# Fitting a nanobody to the helical face of MlaB

A protein surface that mixes greasy side chains with charged ones poses a double problem: a binder has to cover the hydrophobic parts while leaving polar groups with either a partner or access to water. One largely helical face of Shewanella MlaB, the anti-anti-sigma factor of an ABC-type phospholipid uptake system, presented this problem to a 126-residue nanobody.

The target sequence: MVEFVQQGNICHLKGRLSQDQVIALWPQRQSLLSQDTQILSLSELEYSDSAGVAFLLALVRQHATPLQLCSASAQLKKLIDLYDLQSFFSEEAN

The starting nanobody: QVQLVESGGGLVQPGGSLRLSCAASGFTSPGRLLLLLGWFRQAPGQGLEAVAAIILLDGGAYYADSVKGRFTISRDNSKNTLYLQMNSLRAEDTAVYYCAASFVSTSGYGSGEDYWGQGTLVTVSS

In silico complex, binder last:
Amino acid sequence: MVEFVQQGNICHLKGRLSQDQVIALWPQRQSLLSQDTQILSLSELEYSDSAGVAFLLALVRQHATPLQLCSASAQLKKLIDLYDLQSFFSEEAN
Amino acid sequence: QVQLVESGGGLVQPGGSLRLSCAASGFTSPGRLLLLLGWFRQAPGQGLEAVAAIILLDGGAYYADSVKGRFTISRDNSKNTLYLQMNSLRAEDTAVYYCAASFVSTSGYGSGEDYWGQGTLVTVSS
């Protein structure tokens, strides 16, 4: 289960971003972040798979302004590299 | 333009089967990445619920817990068609089923491009 915790311009993702959560949240993904969000903190994201990467990509690219990912795990960075998606994320994700 | 047209809905008895089809067109467009093809449903008086999806990064099929083992999503690229095979249908599966496609821009921000069909009604009733 994944939680979104907004604190000012930072949204913290907590828990697990797995396939079940990704497809359940997909229809409302555009409403999960405030328009003022500038940072998506992943320090408390315990797990993500390829579906989770797709979800993060959708959040970043559909956001009105650039969205910086912070504290992505080594595993998550490797998945982003595996799919050659670095150019779609902010400077932090590269 | 991206267009999605569902078909295959109807009335079926509990325990029966149906196969939904979604004819897709207009998917080839520069500057966009197709990220998800999926089936969503809305029962009377309920919100939209995800049923099954293909995530195009790995091509994997993903299912809601309520349909795992009973429903199968598949894609025929030669016909540009998405399918949902529904087996062991229950009254709780009664809903309008929508085909959806989600794109992201490869060069900009601020628009997720979601496309939806008009829906096809599935009624599971004895």

Structures and outcomes alike were computed rather than measured, with each effect resting on a rating of the predicted interface. Residues are numbered sequentially along each chain, without an antibody numbering scheme.

In the starting model, the nanobody's first binding loop, CDR1, lay against target W26 and its neighbors. CDR2 reached from target Q19 to Y83 and L85, while CDR3 ran around target R61. Each variant was compared with the parent sequence, meaning the best design up to that point.

## CDR2, CDR3 and the target's aromatic residues

With A61L in CDR2 and T106R in CDR3, the target was predicted to be engaged better than by the starting sequence. Binder A61 had only grazed target Q19, whereas the leucine made a backbone hydrogen bond to it. The arginine kept the threonine's backbone hydrogen bond to target R61 and its packing against F88, and its long, polar side chain added a hydrogen bond to target S87. Elsewhere, the salt bridge from binder K68 to target D20 disappeared. Either mutation could have supplied the gain, and both were carried forward.

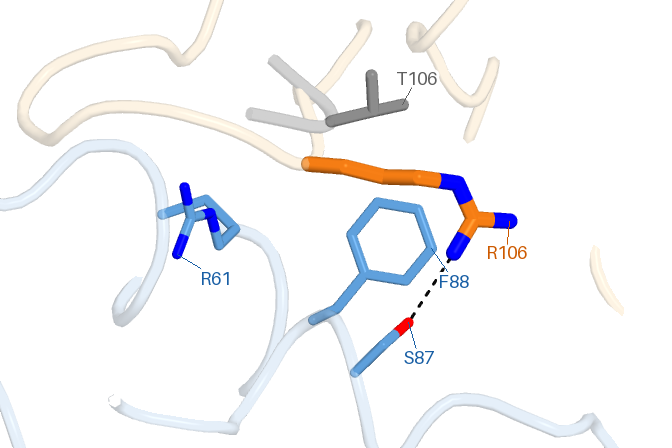
T106R beside target R61, S87 and F88, with the old side chain in gray, the new one in orange and target residues in blue. Each close-up shows one of several predicted models, with close polar atoms joined by dashes; the text goes by what most predictions agree on, which may be fewer bonds.

The S102D variant, altered in CDR3, was a far worse predicted binder than the parent sequence. The serine had rested against target W26 and hydrogen-bonded to it. With aspartate, the nanobody could not be placed reliably, so there were no new contacts to inspect. A plausible reason is that a charge was costly to bury beside the tryptophan ring. Serine stayed.

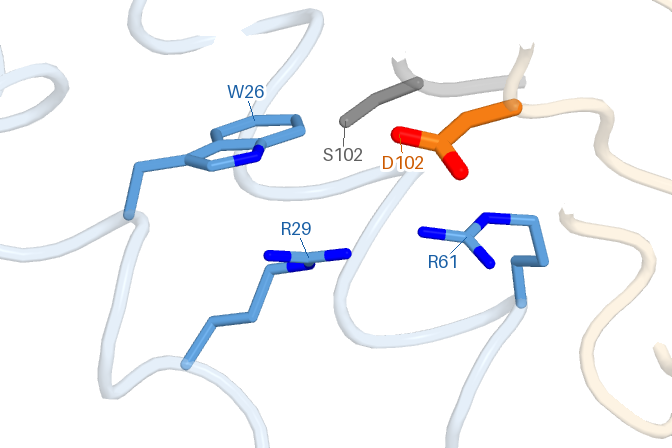
S102D with target W26, R29 and R61.

Carrying S102A and its neighbor F103L, the nanobody was expected to bind about as well as the parent sequence. Alanine gave up the hydrogen bond to target W26 but still lay against the ring, and neither residue at binder position 103 made a lasting contact. Read alongside the aspartate result, this suggested that being small and neutral mattered more at 102 than the hydrogen bond did. Neither mutation was kept.

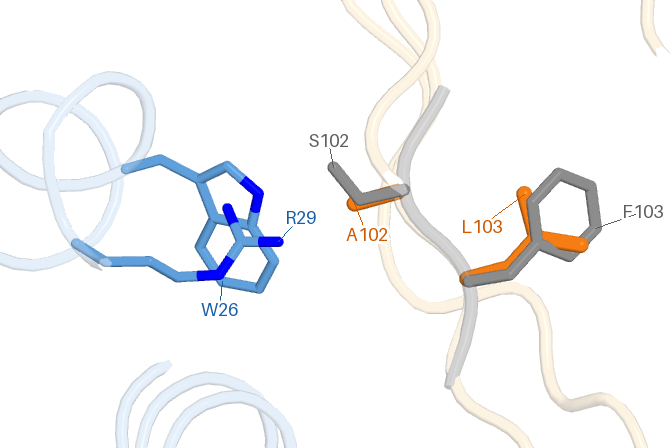
S102A and F103L with target W26 and R29.

Introduced into the parent sequence, L57V in CDR2 and V104D in CDR3 produced a large loss in predicted binding. Binder L57 had nestled among target V53, A54, Y83 and L85, while binder V104 had met target L57, A58, R61 and F88. No dependable complex emerged, and the pair was dropped. Valine may have been too short for the first patch, or aspartate too polar for the mostly hydrophobic second one.

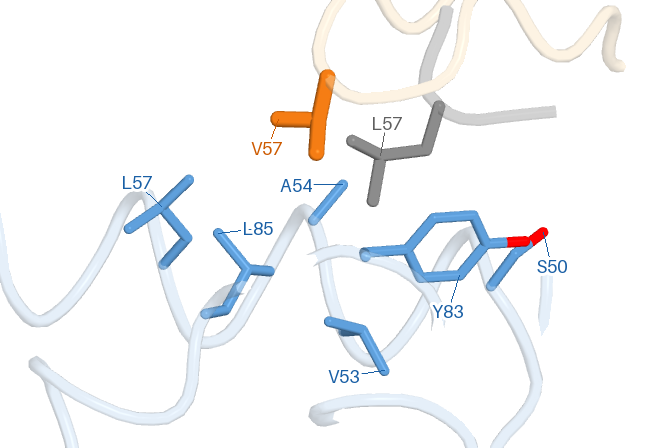
Binder L57V among target S50, V53, A54, L57, Y83 and L85.

## Around target R61 and Q19

With R106Y and S107T in CDR3, modelled engagement of the target was about the same as for the parent sequence, which was retained. Tyrosine lost the hydrogen bond to target S87 but preserved the contacts with R61 and F88. The threonine made a backbone hydrogen bond to target R61, which the serine had only brushed, while binder S111 lost its bond to that residue. Aromatic packing or the threonine's new bond may have offset the losses.

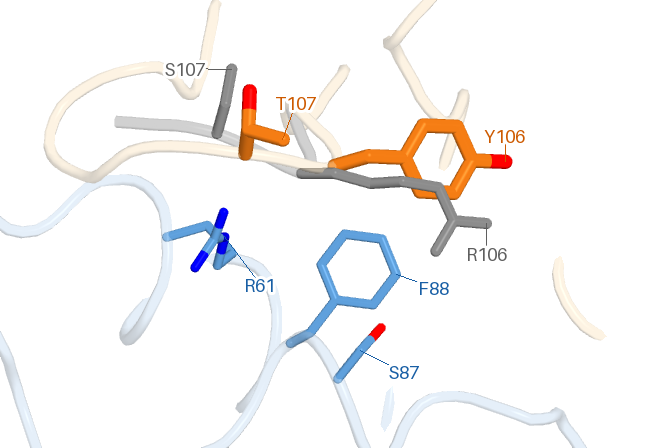
R106Y and S107T with target R61, S87 and F88.

The variant combining Y62T in CDR2 with Y109F and G112S in CDR3 was a better predicted binder than the parent sequence. The smaller threonine still touched target Q19 and I23 but no longer D20, and the salt bridge from binder K68 to D20 returned. Perhaps the tyrosine ring had crowded that corner.

In CDR3, the phenylalanine kept contact with target T65 and P66 and exchanged A64 for R61. The new serine settled against target Q62, which glycine had scarcely reached. This comparison could not divide the credit, and all three mutations entered the parent sequence.

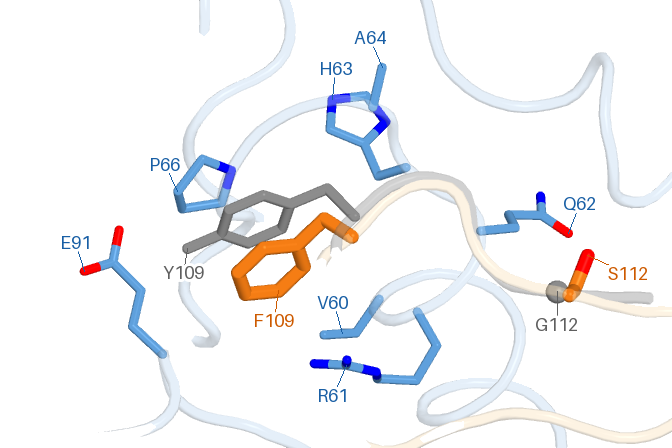
Y109F and G112S with target V60, R61, Q62, H63, A64, P66 and E91.

Carrying R106M alone, the nanobody was predicted to be a far weaker binder than its parent. Methionine maintained the backbone bond to target R61 and the packing against F88, but the hydrogen bond to S87 vanished, as did the contact between binder S112 and target Q62. A long, nonpolar chain was apparently not enough here. Because the tyrosine variant had shed the same S87 bond at no net cost, that bond was probably only part of the explanation. Arginine remained.

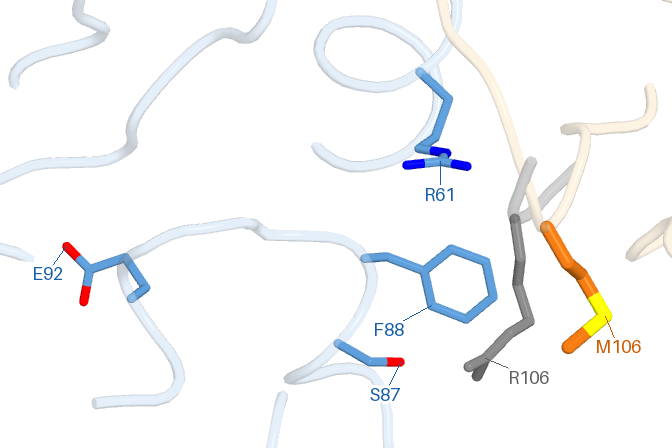
R106M with target R61, S87, F88 and E92.

## CDR1 and CDR2 along the helices

Introduced into the parent sequence, the CDR2 mutation L56E produced a gain in computed binding. Neither leucine nor glutamate touched the target consistently. A hydrogen bond appeared between binder S111 and target R61, but it belonged to a different loop, so the contacts offered no direct explanation. E56 was carried forward.

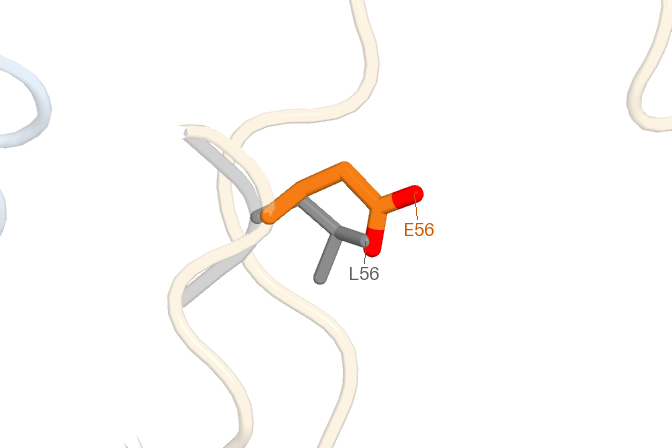
L56E, with no target residue near enough to be drawn.

With L35S in CDR1, I55E in CDR2 and R106E in CDR3, the target was predicted to be engaged far worse than by the parent sequence. Binder L35 had covered target W26, A54, L57 and A58, binder I55 had touched target A51, and binder R106 had met target R61, S87 and F88. The variant had no trustworthy bound arrangement and was discarded. Putting polar groups against hydrophobic helix surfaces was a likely cost, though the charge reversal at 106 could also have contributed.

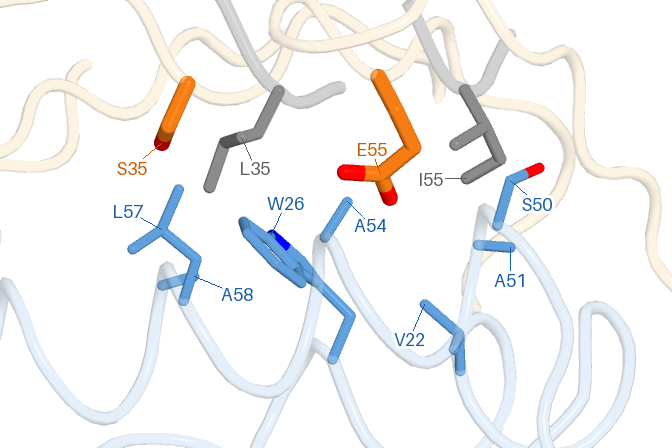
L35S and I55E with target V22, W26, S50, A51, A54, L57 and A58.

The L36T, T62Y and F109L variant, with a mutation in each loop, was a far worse predicted binder than the parent sequence. In the parent, L36 leaned on target W26 and F109 lay along target A64, T65 and P66. Binder T62 touched target Q19 and I23 and by now also hydrogen-bonded to the backbone of Q19. The variant's placement was too uncertain to show which of these sites had suffered, and it was set aside.

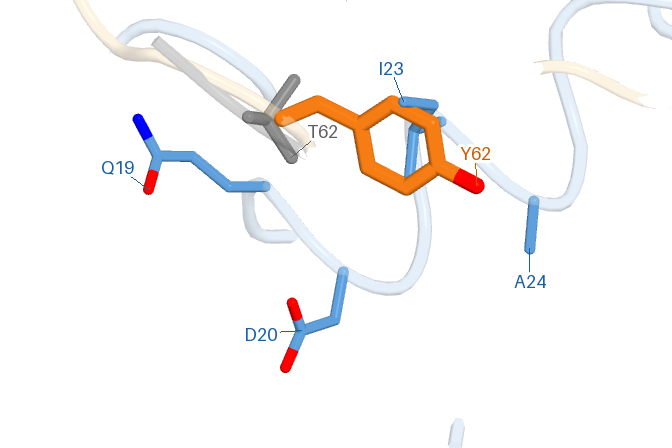
T62Y with target Q19, D20, I23 and A24, shown with the variant overlaid on the earlier design's pose.

Carrying T62Y and R106T, both returns to starting residues, the nanobody was expected to bind far more weakly than the parent sequence. Tyrosine regained contact with target D20 but lacked the hydrogen bond to the Q19 backbone. Threonine at 106 still met target F88, without arginine's bonds to R61 and S87. Hydrogen bonds were thus lost in both loops, and either loss might have mattered. The parent sequence stood.

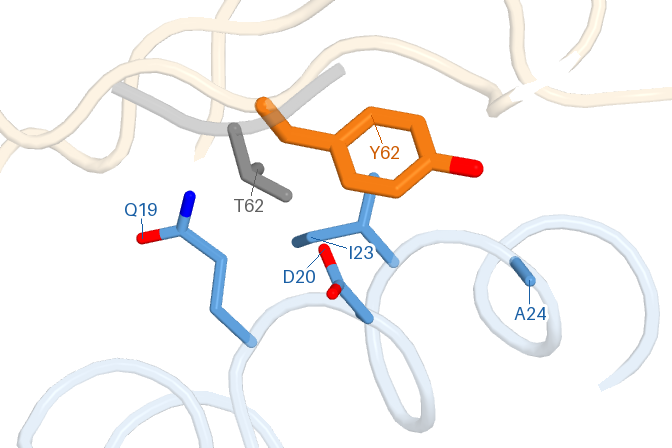
T62Y with target Q19, D20, I23 and A24.

Introduced by itself, T62Y produced a large loss in predicted binding relative to the parent sequence. Again the ring reached target D20 and the bond to the Q19 backbone disappeared. Binder L36 and I55 gained contact with target I23, but framework residues F40 and A50 lost their contacts with target W26 and P27, respectively. This variant isolated the preference for threonine, which was kept. Its short side chain may have put a hydroxyl within reach of the target backbone while letting the framework sit closely.

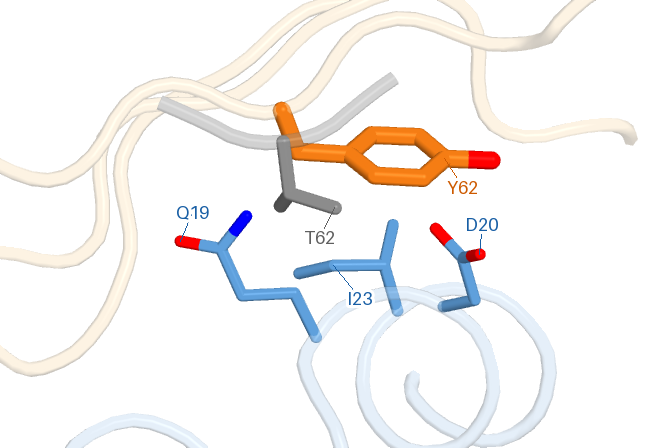
T62Y with target Q19, D20 and I23.

## Target F88, W26 and R29

With L33I in CDR1 and R106E and D114S in CDR3, modelled engagement was far worse than for the parent sequence. Binder L33 and R106 had both rested against target F88, and binder D114 had formed a salt bridge with target R29. Serine could not supply that charge pairing, and isoleucine's branching near the backbone might have altered the fit. Without a credible model of the complex, these remained guesses. None of the mutations was adopted.

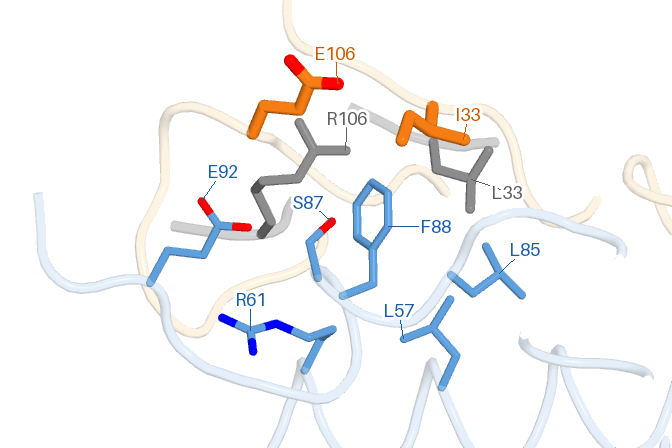
R106E and L33I with target L57, R61, L85, S87, F88 and E92, shown with the variant overlaid on the earlier design's pose.

The L33I, L36W and D114E variant was a far worse predicted binder than the parent sequence. The original residues had met target F88, W26 and R29, respectively. Each replacement preserved hydrophobicity or charge while changing branching, bulk or length, yet the nanobody could no longer be positioned with confidence. Shape therefore seemed to matter at one or more of these sites, and the parent was left unchanged.

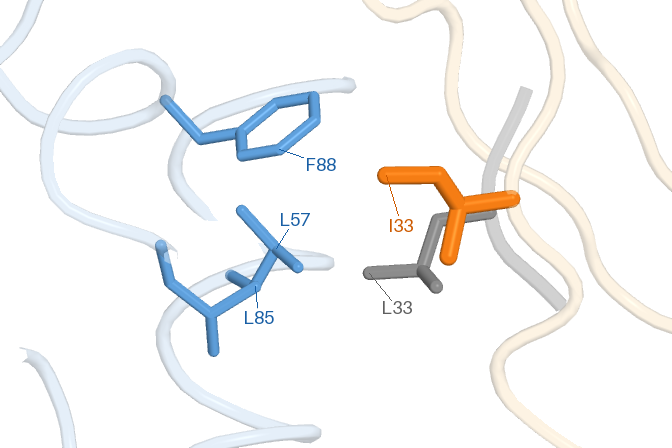
L33I with target L57, L85 and F88.

## CDR3 and the target segment from R61 to P66

Carrying S105W, G108E and G110T in CDR3, the nanobody was predicted to be a weaker binder than the parent sequence. Positions 105 and 108 kept their backbone hydrogen bonds to target R61 despite much larger side chains. Binder G110 had bonded backbone to backbone with target R61 and H63, whereas threonine only skimmed those residues and A64. Its branched side chain may have disfavored the required loop shape, although it was not tested alone. The variant was dropped.

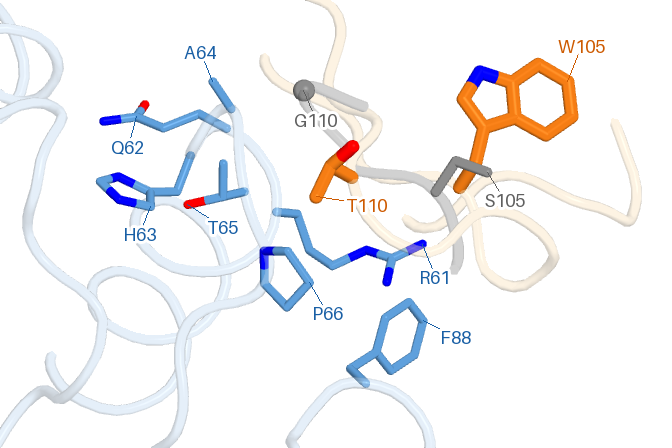
G110T and S105W with target R61, Q62, H63, A64, T65, P66 and F88.

Introduced into the parent sequence, S107Q, F109L and G110Q produced essentially no net change in computed binding. Position 107 stayed at the fringe of target R61, and the leucine held on to target T65 and P66 while losing A64. Glutamine at 110 preserved the backbone bonds to target R61 and H63 and picked up A64. Glycine was evidently not required, perhaps because glutamine, unlike threonine, is unbranched next to the backbone. These mutations were not carried forward.

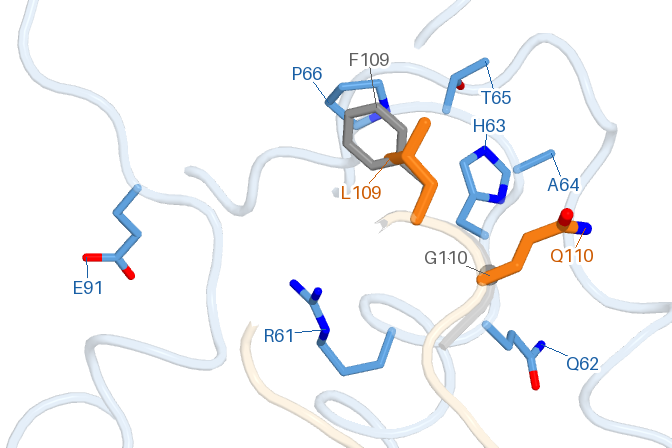
F109L and G110Q with target R61, Q62, H63, A64, T65, P66 and E91.

With R106E, S111D and S112H in CDR3, the target was predicted to be engaged worse than by the parent sequence. Glutamate retained the contacts with target R61 and F88 but lost the bond to S87. Aspartate gave up serine's hydrogen bonds to target R61 and hardly touched it, despite their opposite charges. Histidine left target Q62 to pack against and hydrogen-bond with Q30, while binder F109 shifted from target A64 and T65 toward R61. The new contacts apparently did not repay the losses, and the parent was kept.

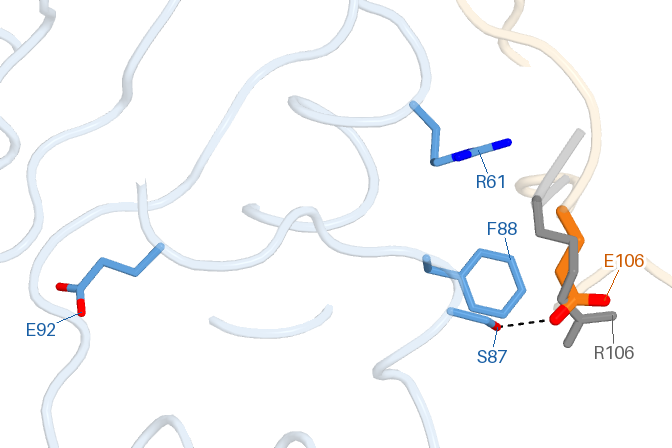
R106E with target R61, S87, F88 and E92.

## The whole interface

The best design carried L56E, A61L, Y62T, T106R, Y109F and G112S. It was predicted to bind far better than the starting nanobody, and its interface was modelled with confidence.

Its sequence: QVQLVESGGGLVQPGGSLRLSCAASGFTSPGRLLLLLGWFRQAPGQGLEAVAAIIELDGGLTYADSVKGRFTISRDNSKNTLYLQMNSLRAEDTAVYYCAASFVSRSGFGSSEDYWGQGTLVTVSS

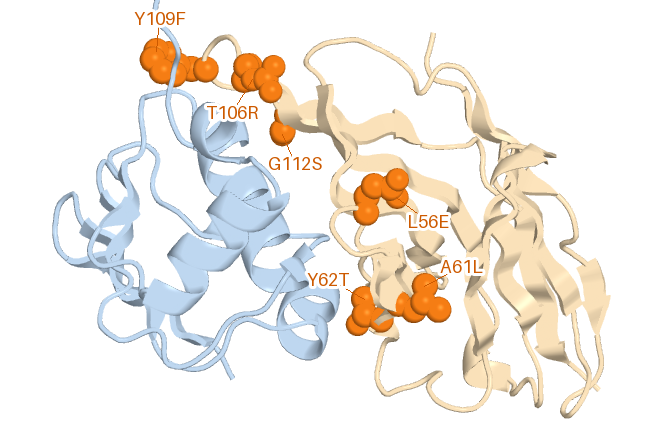
The whole final complex, with the target in pale blue, the binder in pale orange and side chains that differ from the start as orange spheres.

For this face of MlaB, the predictions favored a hydrophobic center, with binder L33, L35, L36, I55, L57 and V104 covering the surface from target W26 to F88. Every variant that changed their shape or polarity fared far worse, although none isolated a single position. Beside target W26, binder position 102 suited a small, neutral serine or alanine, and aspartate was the residue to avoid.

Around that center, the clearest predicted preferences were threonine over tyrosine at binder position 62, facing target Q19, and arginine over methionine at 106, facing target S87 and F88. Tyrosine at 106 was tolerated alongside S107T, whereas every variant with glutamate there lost ground. Glutamate was favored over leucine at binder position 56, for reasons the contacts left open. Binder D114 paired with target R29 and seemed worth preserving, though it was only changed together with other residues.

Along CDR3, the predictions favored a loop able to hydrogen-bond through its backbone to target R61 and H63. That was compatible with glycine or glutamine at binder position 110, serine at 111, and phenylalanine or leucine at 109 against target T65 and P66. Variants that disturbed this backbone pairing were predicted to bind more weakly, even when they offered the target's arginine an opposite charge.